Biochemist: What surface does this nanobody cover on its target, a bacterial DUF4178 domain-containing protein?

The target sequence is: MKITRSFGEYFKYSLHDAKVQKIEYTDGNLIFTLDYIFSYDNGDEQTHKAKIVFEKCDIDDLEIFVFDSTILDTFTGKRIELPQYKQEYSESEFEVITETYNWGRAVLKGWLWTEGNPVHCIMNIYFTGDMVYVIE

The starting nanobody is: EVQLVESGGGVVQPGGSLRLSCAASGFTFSYARMYWYRQAAGIERELIATIFVDGSADYVDSVKGRFTISRDNSENTMYLQMNSLRAEDTGLYYCARIRRSRPENNYWGQGTLVTVSS

The predicted pose of the binder on its target:
């Protein structure tokens, strides 16, 4: 089942607490494979196995910020592109905590689960097509 | 290190054709949105064509139908085929890699001169 996200109004699917297990870029699409996403109908929470597709993604403008450890309020990290993310974090899951959307732009913030403690991670995604939820 | 090297400029009569090349290195070319700009004497640079990662293209009205942008990802090269050239097409032609998210990483070639004259 495919659902195109609408913006500027309530949308019943949430990426909150979803873990992005795999990120692929093919045919102009940025594709996230997630463990589960949530939907809310009349206060009822349901889980769905899903992919998220950002169509016509401008991969050249994708930003991934990966922080170092933040144990003493010290903030360091790096800004990387998708090839480096896939190489360095192939076994990691990105747990989405905050999602923000403007037309043509998604900002996802959350936890990147490495072999050690999780670190802060932010992804800025630029796209000119739709944001599509592919739900099983 | 990012490098962009244009070639193929020259002198041509009105109605003629030229093919410009932009050889790229130092980045993942197949992931890059690329541009052609031109600059006539005394005028600011103007965008003339964009080629997207999927190979689709966008053109300003003044060149639409006469110019064709293309890319060969296996050769890390972008092209501009210019047909039906006019005197107003005279100028220095630049290829560019411009990213809104990383303005400190915008790169320009040195330019190749195109002169359209009788």
């Amino acid at each position: 089942m495919k659902i195109t996200r609408s913006f500027g109004e309530y949308f019943k699917y949430s990426l909150h607490d979803a873990k992005v297990q795999k990120i692929e870029y093919t045919d102009g699409n940025l594709i996230f494979t997630l463990d589960y996403i949530f939907s809310y109908d009349n206060g009822d929470e349901q889980t769905h196995k899903a992919k998220i597709v950002f169509e016509k993604c401008d991969i050249d403008d994708l930003e991934i910020f990966v922080f170092d450890s933040t144990i003493l309020d010290t903030f360091t990290g790096k800004r990387i592109e998708l090839p480096q993310y896939k190489q360095e974090y192939s076994e990691s899951e990105f747990e989405v905590i905050t999602e923000t959307y403007n037309w043509g732009r998604a900002v996802l913030k959350g936890w990147l689960w490495t072999e050690g403690n999780p670190v802060h991670c932010i992804m800025n995604i630029y796209f000119t097509g739709d944001m599509v939820y592919v739900i099983e | 290190e990012v490098q962009l090297v244009e070639s193929g400029g020259g002198v041509v009569q009105p109605g003629g054709s030229l093919r410009l090349s932009c050889a790229a290195s130092g980045f993942t070319f197949s992931y890059a949105r690329m541009y052609w700009y031109r600059q006539a004497a005394g005028i600011e640079r103007e965008l003339i064509a964009t080629i997207f990662v999927d190979g689709s293209a966008d053109y300003v009205d003044s060149v639409k139908g006469r110019f064709t942008i293309s890319r060969d990802n296996s050769e890390n090269t972008m092209y501009l085929q210019m047909n039906s050239l006019r005197a107003e097409d005279t100028g220095l032609y630049y290829c560019a890699r411009i990213r809104r998210s990383r303005p400190e990483n915008n790169y320009w070639g040195q330019g190749t001169l195109v002169t359209v004259s009788s």

Structural biologist: It covers an aspartate-rich loop and parts of the neighbouring strands, mainly through its CDR1 and CDR3 loops. All structures and binding effects here are predicted, not measured. Numbering runs sequentially along each chain, without an antibody scheme.

Biochemist: Each candidate is compared with the incumbent, the best design so far. What does the binder mutation Arg97Lys do in CDR3?

Structural biologist: Arg97 forms a salt bridge with target Asp60. Predicted binding is weaker with lysine, and no reliable pose emerges. Since the charge is preserved, arginine's reach may matter in this setting.

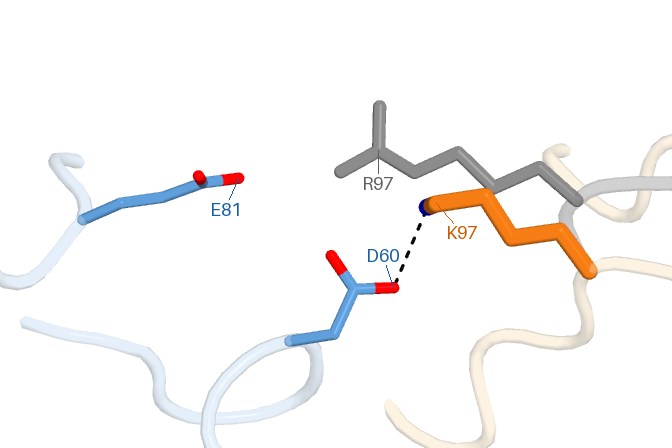
Arg97Lys is shown near target Asp60 and Glu81, with the old side chain gray, the new one orange and target residues blue. Only one of the repeated predictions is pictured each time, with dashes for its possible hydrogen bonds; only those that persist from model to model count as bonds in the text.

Biochemist: What about Arg99His with Arg100Lys?

Structural biologist: In CDR3, Arg99 bridges to target Asp60 and Glu81, and Arg100 to Asp58 and Asp61. The pair is predicted to be harmful. The binder's placement is uncertain; poorer charge pairing is plausible, but this candidate cannot separate the mutations.

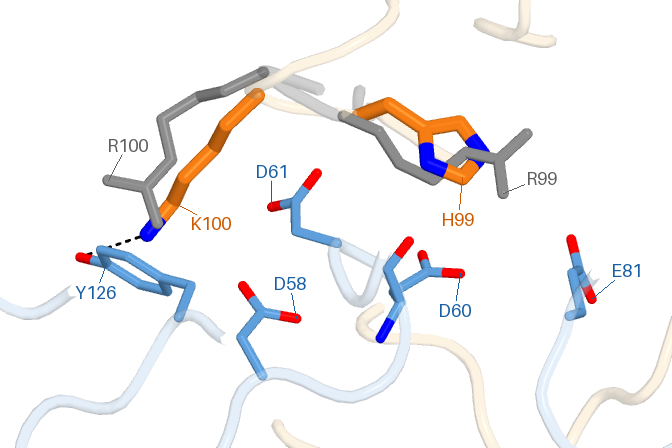
Arg99His and Arg100Lys are shown with target Asp58, Asp60, Asp61 and Glu81.

Biochemist: And Arg100Phe?

Structural biologist: Besides its salt bridges, Arg100 makes a backbone hydrogen bond to target Asp61. Phenylalanine gives weaker predicted binding and no dependable pose. It may offer too little in exchange for those bridges.

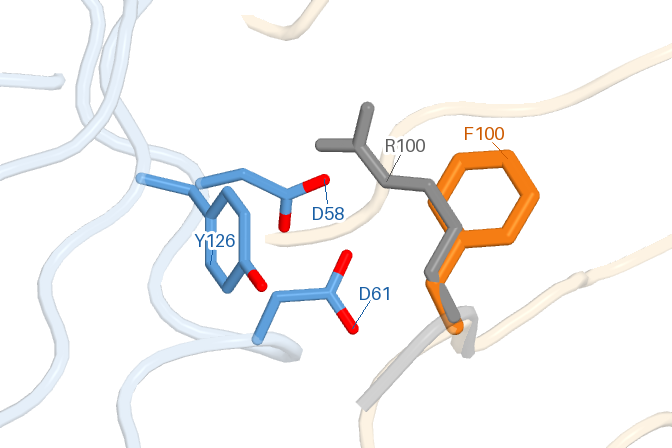
Arg100Phe is shown with target Asp58, Asp61 and Tyr126.

Biochemist: How does Arg99His fare alone?

Structural biologist: Arg99 lies against target Asp60, pairing with it and Glu81. This mutation is predicted to be harmful by itself. Its contacts are unresolved, but histidine, shorter and mostly neutral, probably suits those carboxylates less well.

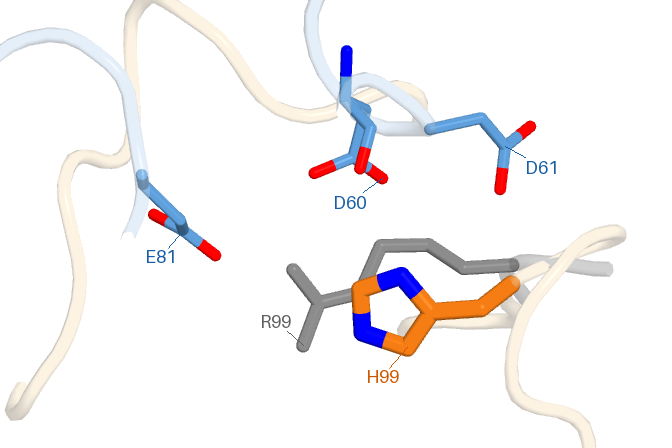
Arg99His is shown with target Asp60, Asp61 and Glu81.

Biochemist: What does Ala32Lys do in CDR1?

Structural biologist: Ala32 only grazes target Asp60. Predicted binding is weaker, with no trustworthy pose. Although lysine complements the nearby charge, there may be no room for it.

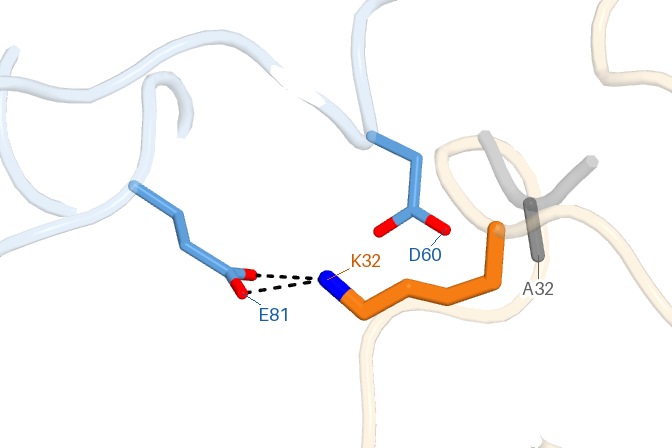
Ala32Lys is shown with target Asp60 and Glu81.

Biochemist: And next door, Arg33Leu?

Structural biologist: Arg33 bridges to target Asp58 and Asp61 and makes a backbone hydrogen bond to Asp60. Leucine is predicted to be harmful. The pose is uncertain, but a hydrophobic side chain seems a poor partner for this polar patch.

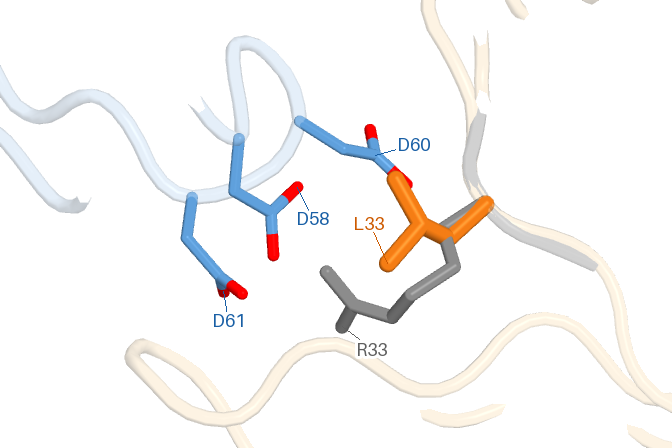
Arg33Leu is laid onto the earlier design's pose, with target Asp58, Asp60 and Asp61.

Biochemist: What if Ala32Tyr accompanies Ser101His?

Structural biologist: Ala32 brushes target Asp60, while Ser101 in CDR3 hydrogen-bonds to Asp61 and touches Glu63. Together the mutations weaken predicted binding, and the binder cannot be placed reliably. Either ring could crowd a site occupied by a small residue.

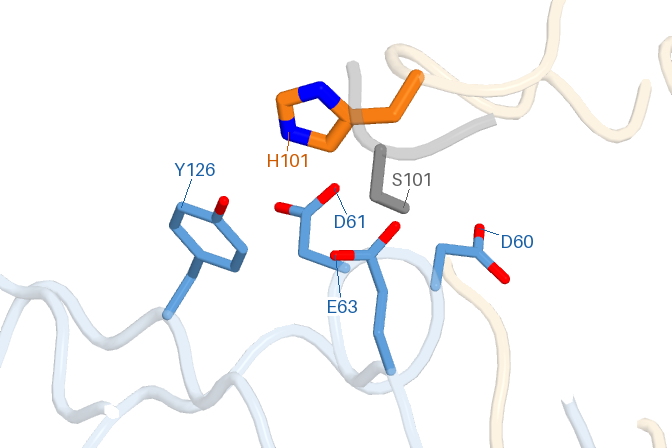
Ser101His is shown with target Asp60, Asp61, Glu63 and Tyr126.

Biochemist: How about Phe52Tyr with Glu104Pro?

Structural biologist: Phe52 in CDR2 has no consistent target contact, and Glu104 in CDR3 bridges to target Arg79. Predicted binding is stronger, so this candidate becomes the incumbent. Neither new residue steadily touches the target. The Arg79 bridge disappears, as do binder Arg33's bridge to Asp61 and binder Arg99's to Asp60 and Glu81. The contacts don't explain the gain, and neither mutation can take sole credit.

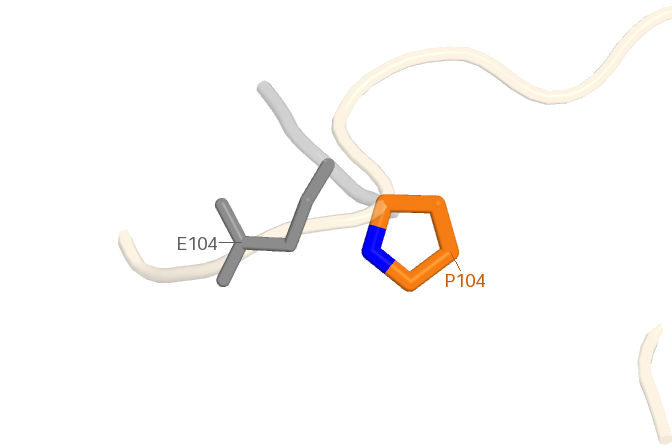
Glu104Pro is shown with the old binder laid onto the new pose and no target residue close enough to draw.

Biochemist: On that background, what does Tyr31Asn do?

Structural biologist: Tyr31 in CDR1 rests against target Tyr25, Ile59 and Pro83, and its backbone hydrogen-bonds to that of Asp60. The mutation is predicted to be harmless, with binding about unchanged, so the incumbent keeps tyrosine. Asn31 retains only the Ile59 contact, suggesting that the ring contributes little here.

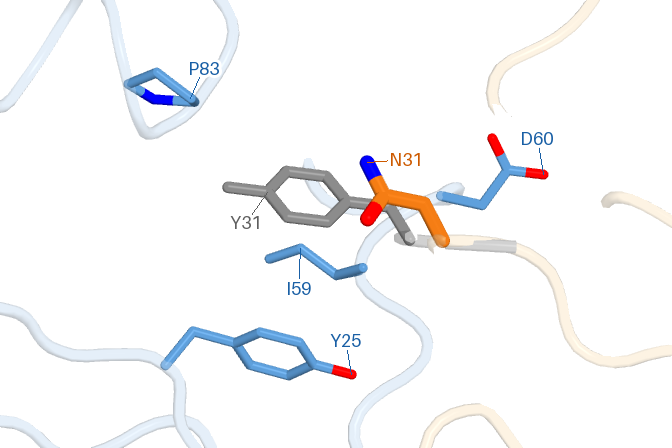
Tyr31Asn is shown with target Tyr25, Ile59, Asp60 and Pro83.

Biochemist: And Val53Leu in CDR2?

Structural biologist: Val53 makes glancing contact with target Tyr25. Leucine weakens predicted binding and leaves the pose in doubt. Its extra length or different branching may fit poorly.

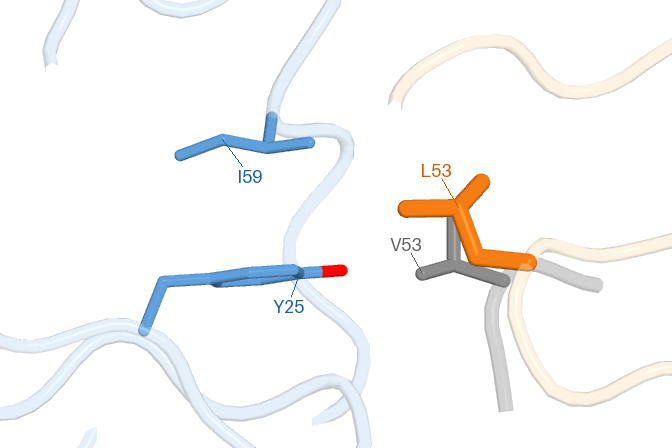
Val53Leu is shown with target Tyr25 and Ile59.

Biochemist: What about Ala32Tyr by itself?

Structural biologist: Ala32 now sits against target Asp60. Predicted binding is far weaker with tyrosine. There is no reliable pose to inspect, but as with lysine, bulk may keep CDR1 from approaching the acidic loop.

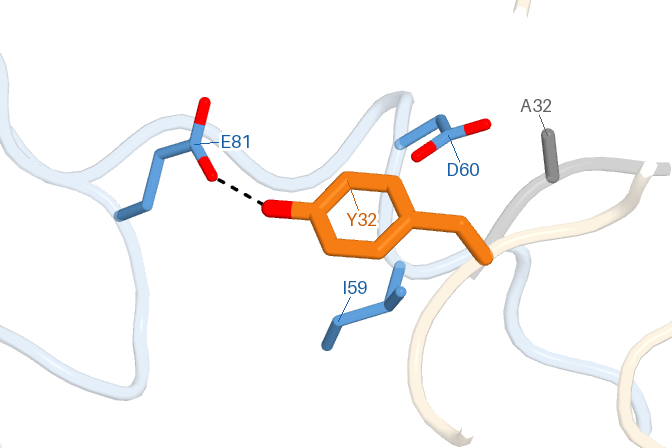
Ala32Tyr is shown with target Ile59, Asp60 and Glu81.

Biochemist: How does Arg102Ile fare in CDR3?

Structural biologist: Arg102 lies against target Arg79, a like charge, and bridges to Glu81. Isoleucine is predicted to be harmful, and its contacts are uncertain. Losing the attraction to Glu81 may outweigh any relief from repulsion.

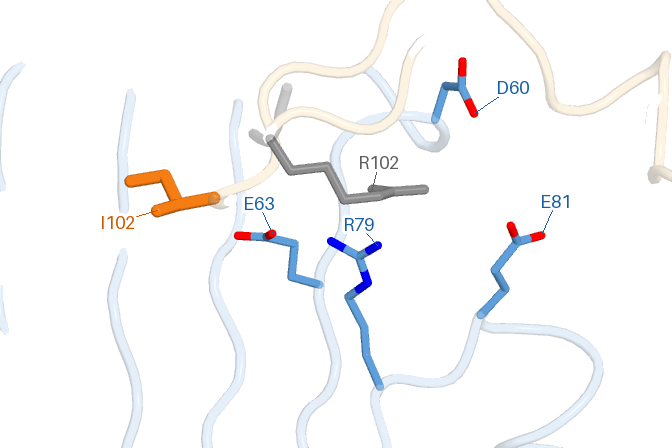
Arg102Ile is shown with target Asp60, Glu63, Arg79 and Glu81.

Biochemist: What happens with Arg33Asn?

Structural biologist: In the incumbent, Arg33 bridges to target Asp58. Predicted binding is far stronger, and asparagine is carried forward. Asn33 makes a backbone hydrogen bond to Asp58 and a hydrogen bond to target Thr128. Binder Tyr31 gains a backbone pairing with target Ile59 but leaves Pro83, binder Tyr52 meets target Lys56, and binder Arg100 loses its Asp58 bridge. A compact polar residue may let the interface resettle while offering hydrogen bonding that leucine's side chain cannot.

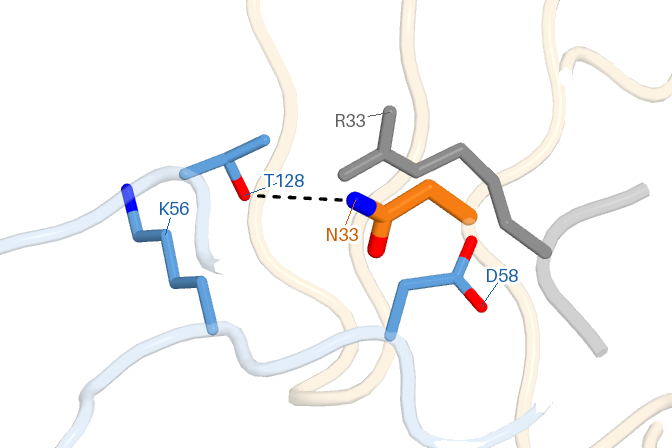
Arg33Asn is shown with target Lys56, Asp58 and Thr128.

Biochemist: And Arg97Lys on this incumbent?

Structural biologist: Arg97 now bridges to target Asp58 and Asp60 and presses against the latter. Here lysine is predicted to be helpful, and it stays. Lys97 keeps the Asp60 bridge, while binder Arg102 gains bridges to Asp60 and Glu81 and a hydrogen bond to Asp60's backbone. Binder Arg99 and Ser101 lose their packing against target Asp61 and Tyr126, respectively. The same mutation is unfavorable in the starting design, so the rearranged interface probably changes which side chain fits.

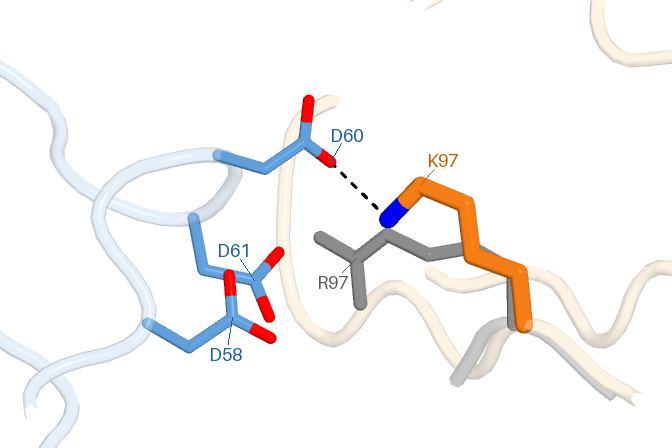
Arg97Lys is shown with target Asp58, Asp60 and Asp61.

Biochemist: What about Asn33Asp with Val53Ile?

Structural biologist: Asn33 bonds to target Asp58 and Thr128, and Val53 now contacts target Gly28 and Lys56. The combination is predicted to be very harmful, with no dependable pose. Aspartate could repel Asp58, or isoleucine could crowd its neighbours; their shares are unknown.

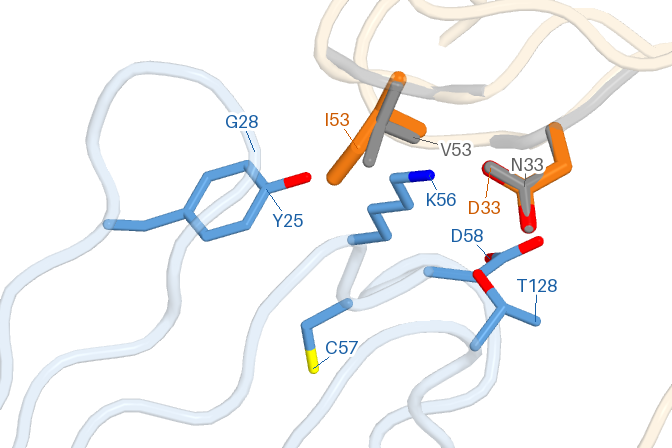
Asn33Asp and Val53Ile are laid onto the earlier design's pose, with target Gly28, Lys56, Asp58 and Thr128.

Biochemist: What does Arg100Pro do?

Structural biologist: Arg100 now makes a backbone hydrogen bond to target Asp61 and touches Tyr126, without salt bridges. Proline strengthens predicted binding and joins the incumbent. It nestles against Asp61 and Tyr126, and binder Ala32 meets Asp60. Binder Ser101 exchanges packing against Asp61 for hydrogen bonds to target Arg105 and Asn124, although binder Arg102 loses its bridges. Proline may hold CDR3 in a useful shape where arginine's charge is no longer paired.

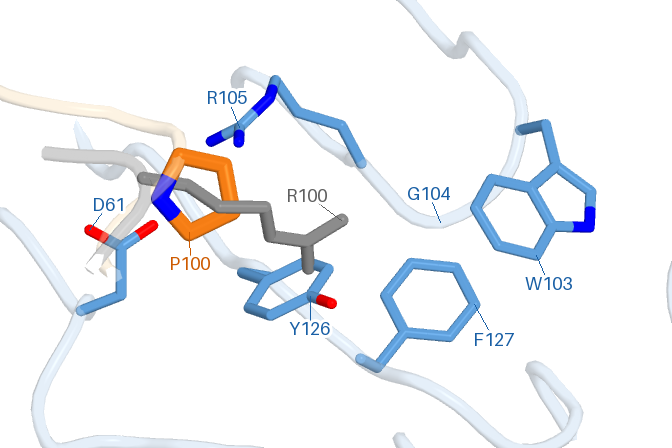
Arg100Pro is shown with target Asp61, Arg105 and Tyr126.

Biochemist: And Ala32Pro?

Structural biologist: Ala32 rests on target Asp60. With proline, predicted binding is far weaker. Pro32 still touches Asp60, and binder Lys97 and Arg102 gain contacts with the acidic loop. However, binder Tyr31 loses its backbone bond with Asp60, and binder Ser101 loses contact with target Glu63 and Asn124. Proline may distort the backbone that aligns CDR1 with the target.

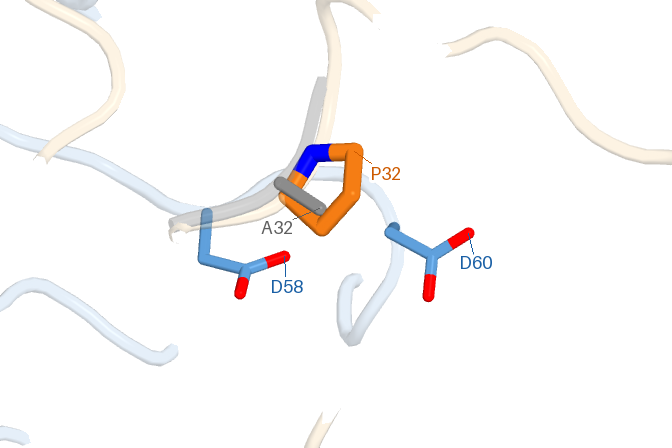
Ala32Pro is shown with target Asp58 and Asp60.

Biochemist: How about Pro100Tyr?

Structural biologist: Pro100 lies against target Asp61 and Tyr126. Tyrosine is predicted to be harmful, so proline stays. Tyr100 touches Tyr126 and makes a backbone hydrogen bond to Asp61, but binder Asn33 loses its bond to target Thr128, and binder Ser101 those to Arg105 and Asn124. This suggests that proline helps by positioning other residues.

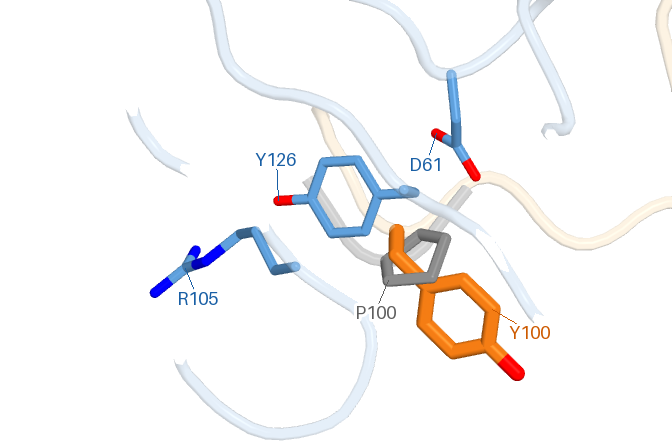
Pro100Tyr is shown with target Asp61, Arg105 and Tyr126.

Biochemist: Which design is best overall?

Structural biologist: The one carrying Arg33Asn, Phe52Tyr, Arg97Lys, Arg100Pro and Glu104Pro. Its predicted binding is far stronger than the starting design's, and its interface is modelled with confidence.

Its sequence is: EVQLVESGGGVVQPGGSLRLSCAASGFTFSYANMYWYRQAAGIERELIATIYVDGSADYVDSVKGRFTISRDNSENTMYLQMNSLRAEDTGLYYCAKIRPSRPPNNYWGQGTLVTVSS

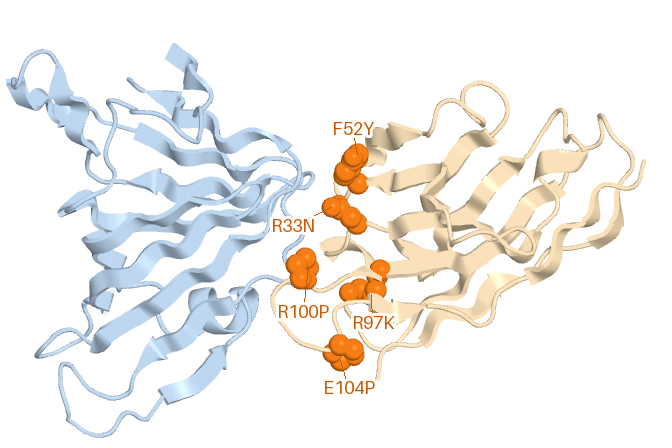
The final complex is shown with the target pale blue, the binder pale orange and side chains that differ from the start as orange spheres.

Biochemist: So what does this target want from a binder?

Structural biologist: The predictions favor close hydrogen bonding along the target loop from Asp58 to Asp61, with selectively placed positive charge. In CDR1, that means Tyr31's backbone pairing with target Ile59 and Asp60, a small alanine at 32, and a neutral, polar asparagine at 33 reaching target Thr128. In CDR2, Tyr52, Val53, Asp54 and Ser56 gather around target Lys56.

In CDR3, they favor positive Lys97 and Arg99 pairing with target Asp60, and Arg102 bonding to its backbone. Proline suits position 100, against target Asp61 and Tyr126, while the small, polar Ser101 bonds to target Asp61, Arg105 and Asn124.

They disfavor bulk or proline at binder position 32, leucine at 33 or 53, histidine at 99, aromatic rings at 100 and isoleucine at 102, as well as Asp33 combined with Ile53. Acidic as this surface is, the favored design gives up several salt bridges, and the choice between arginine and lysine at 97 depends on the surrounding interface.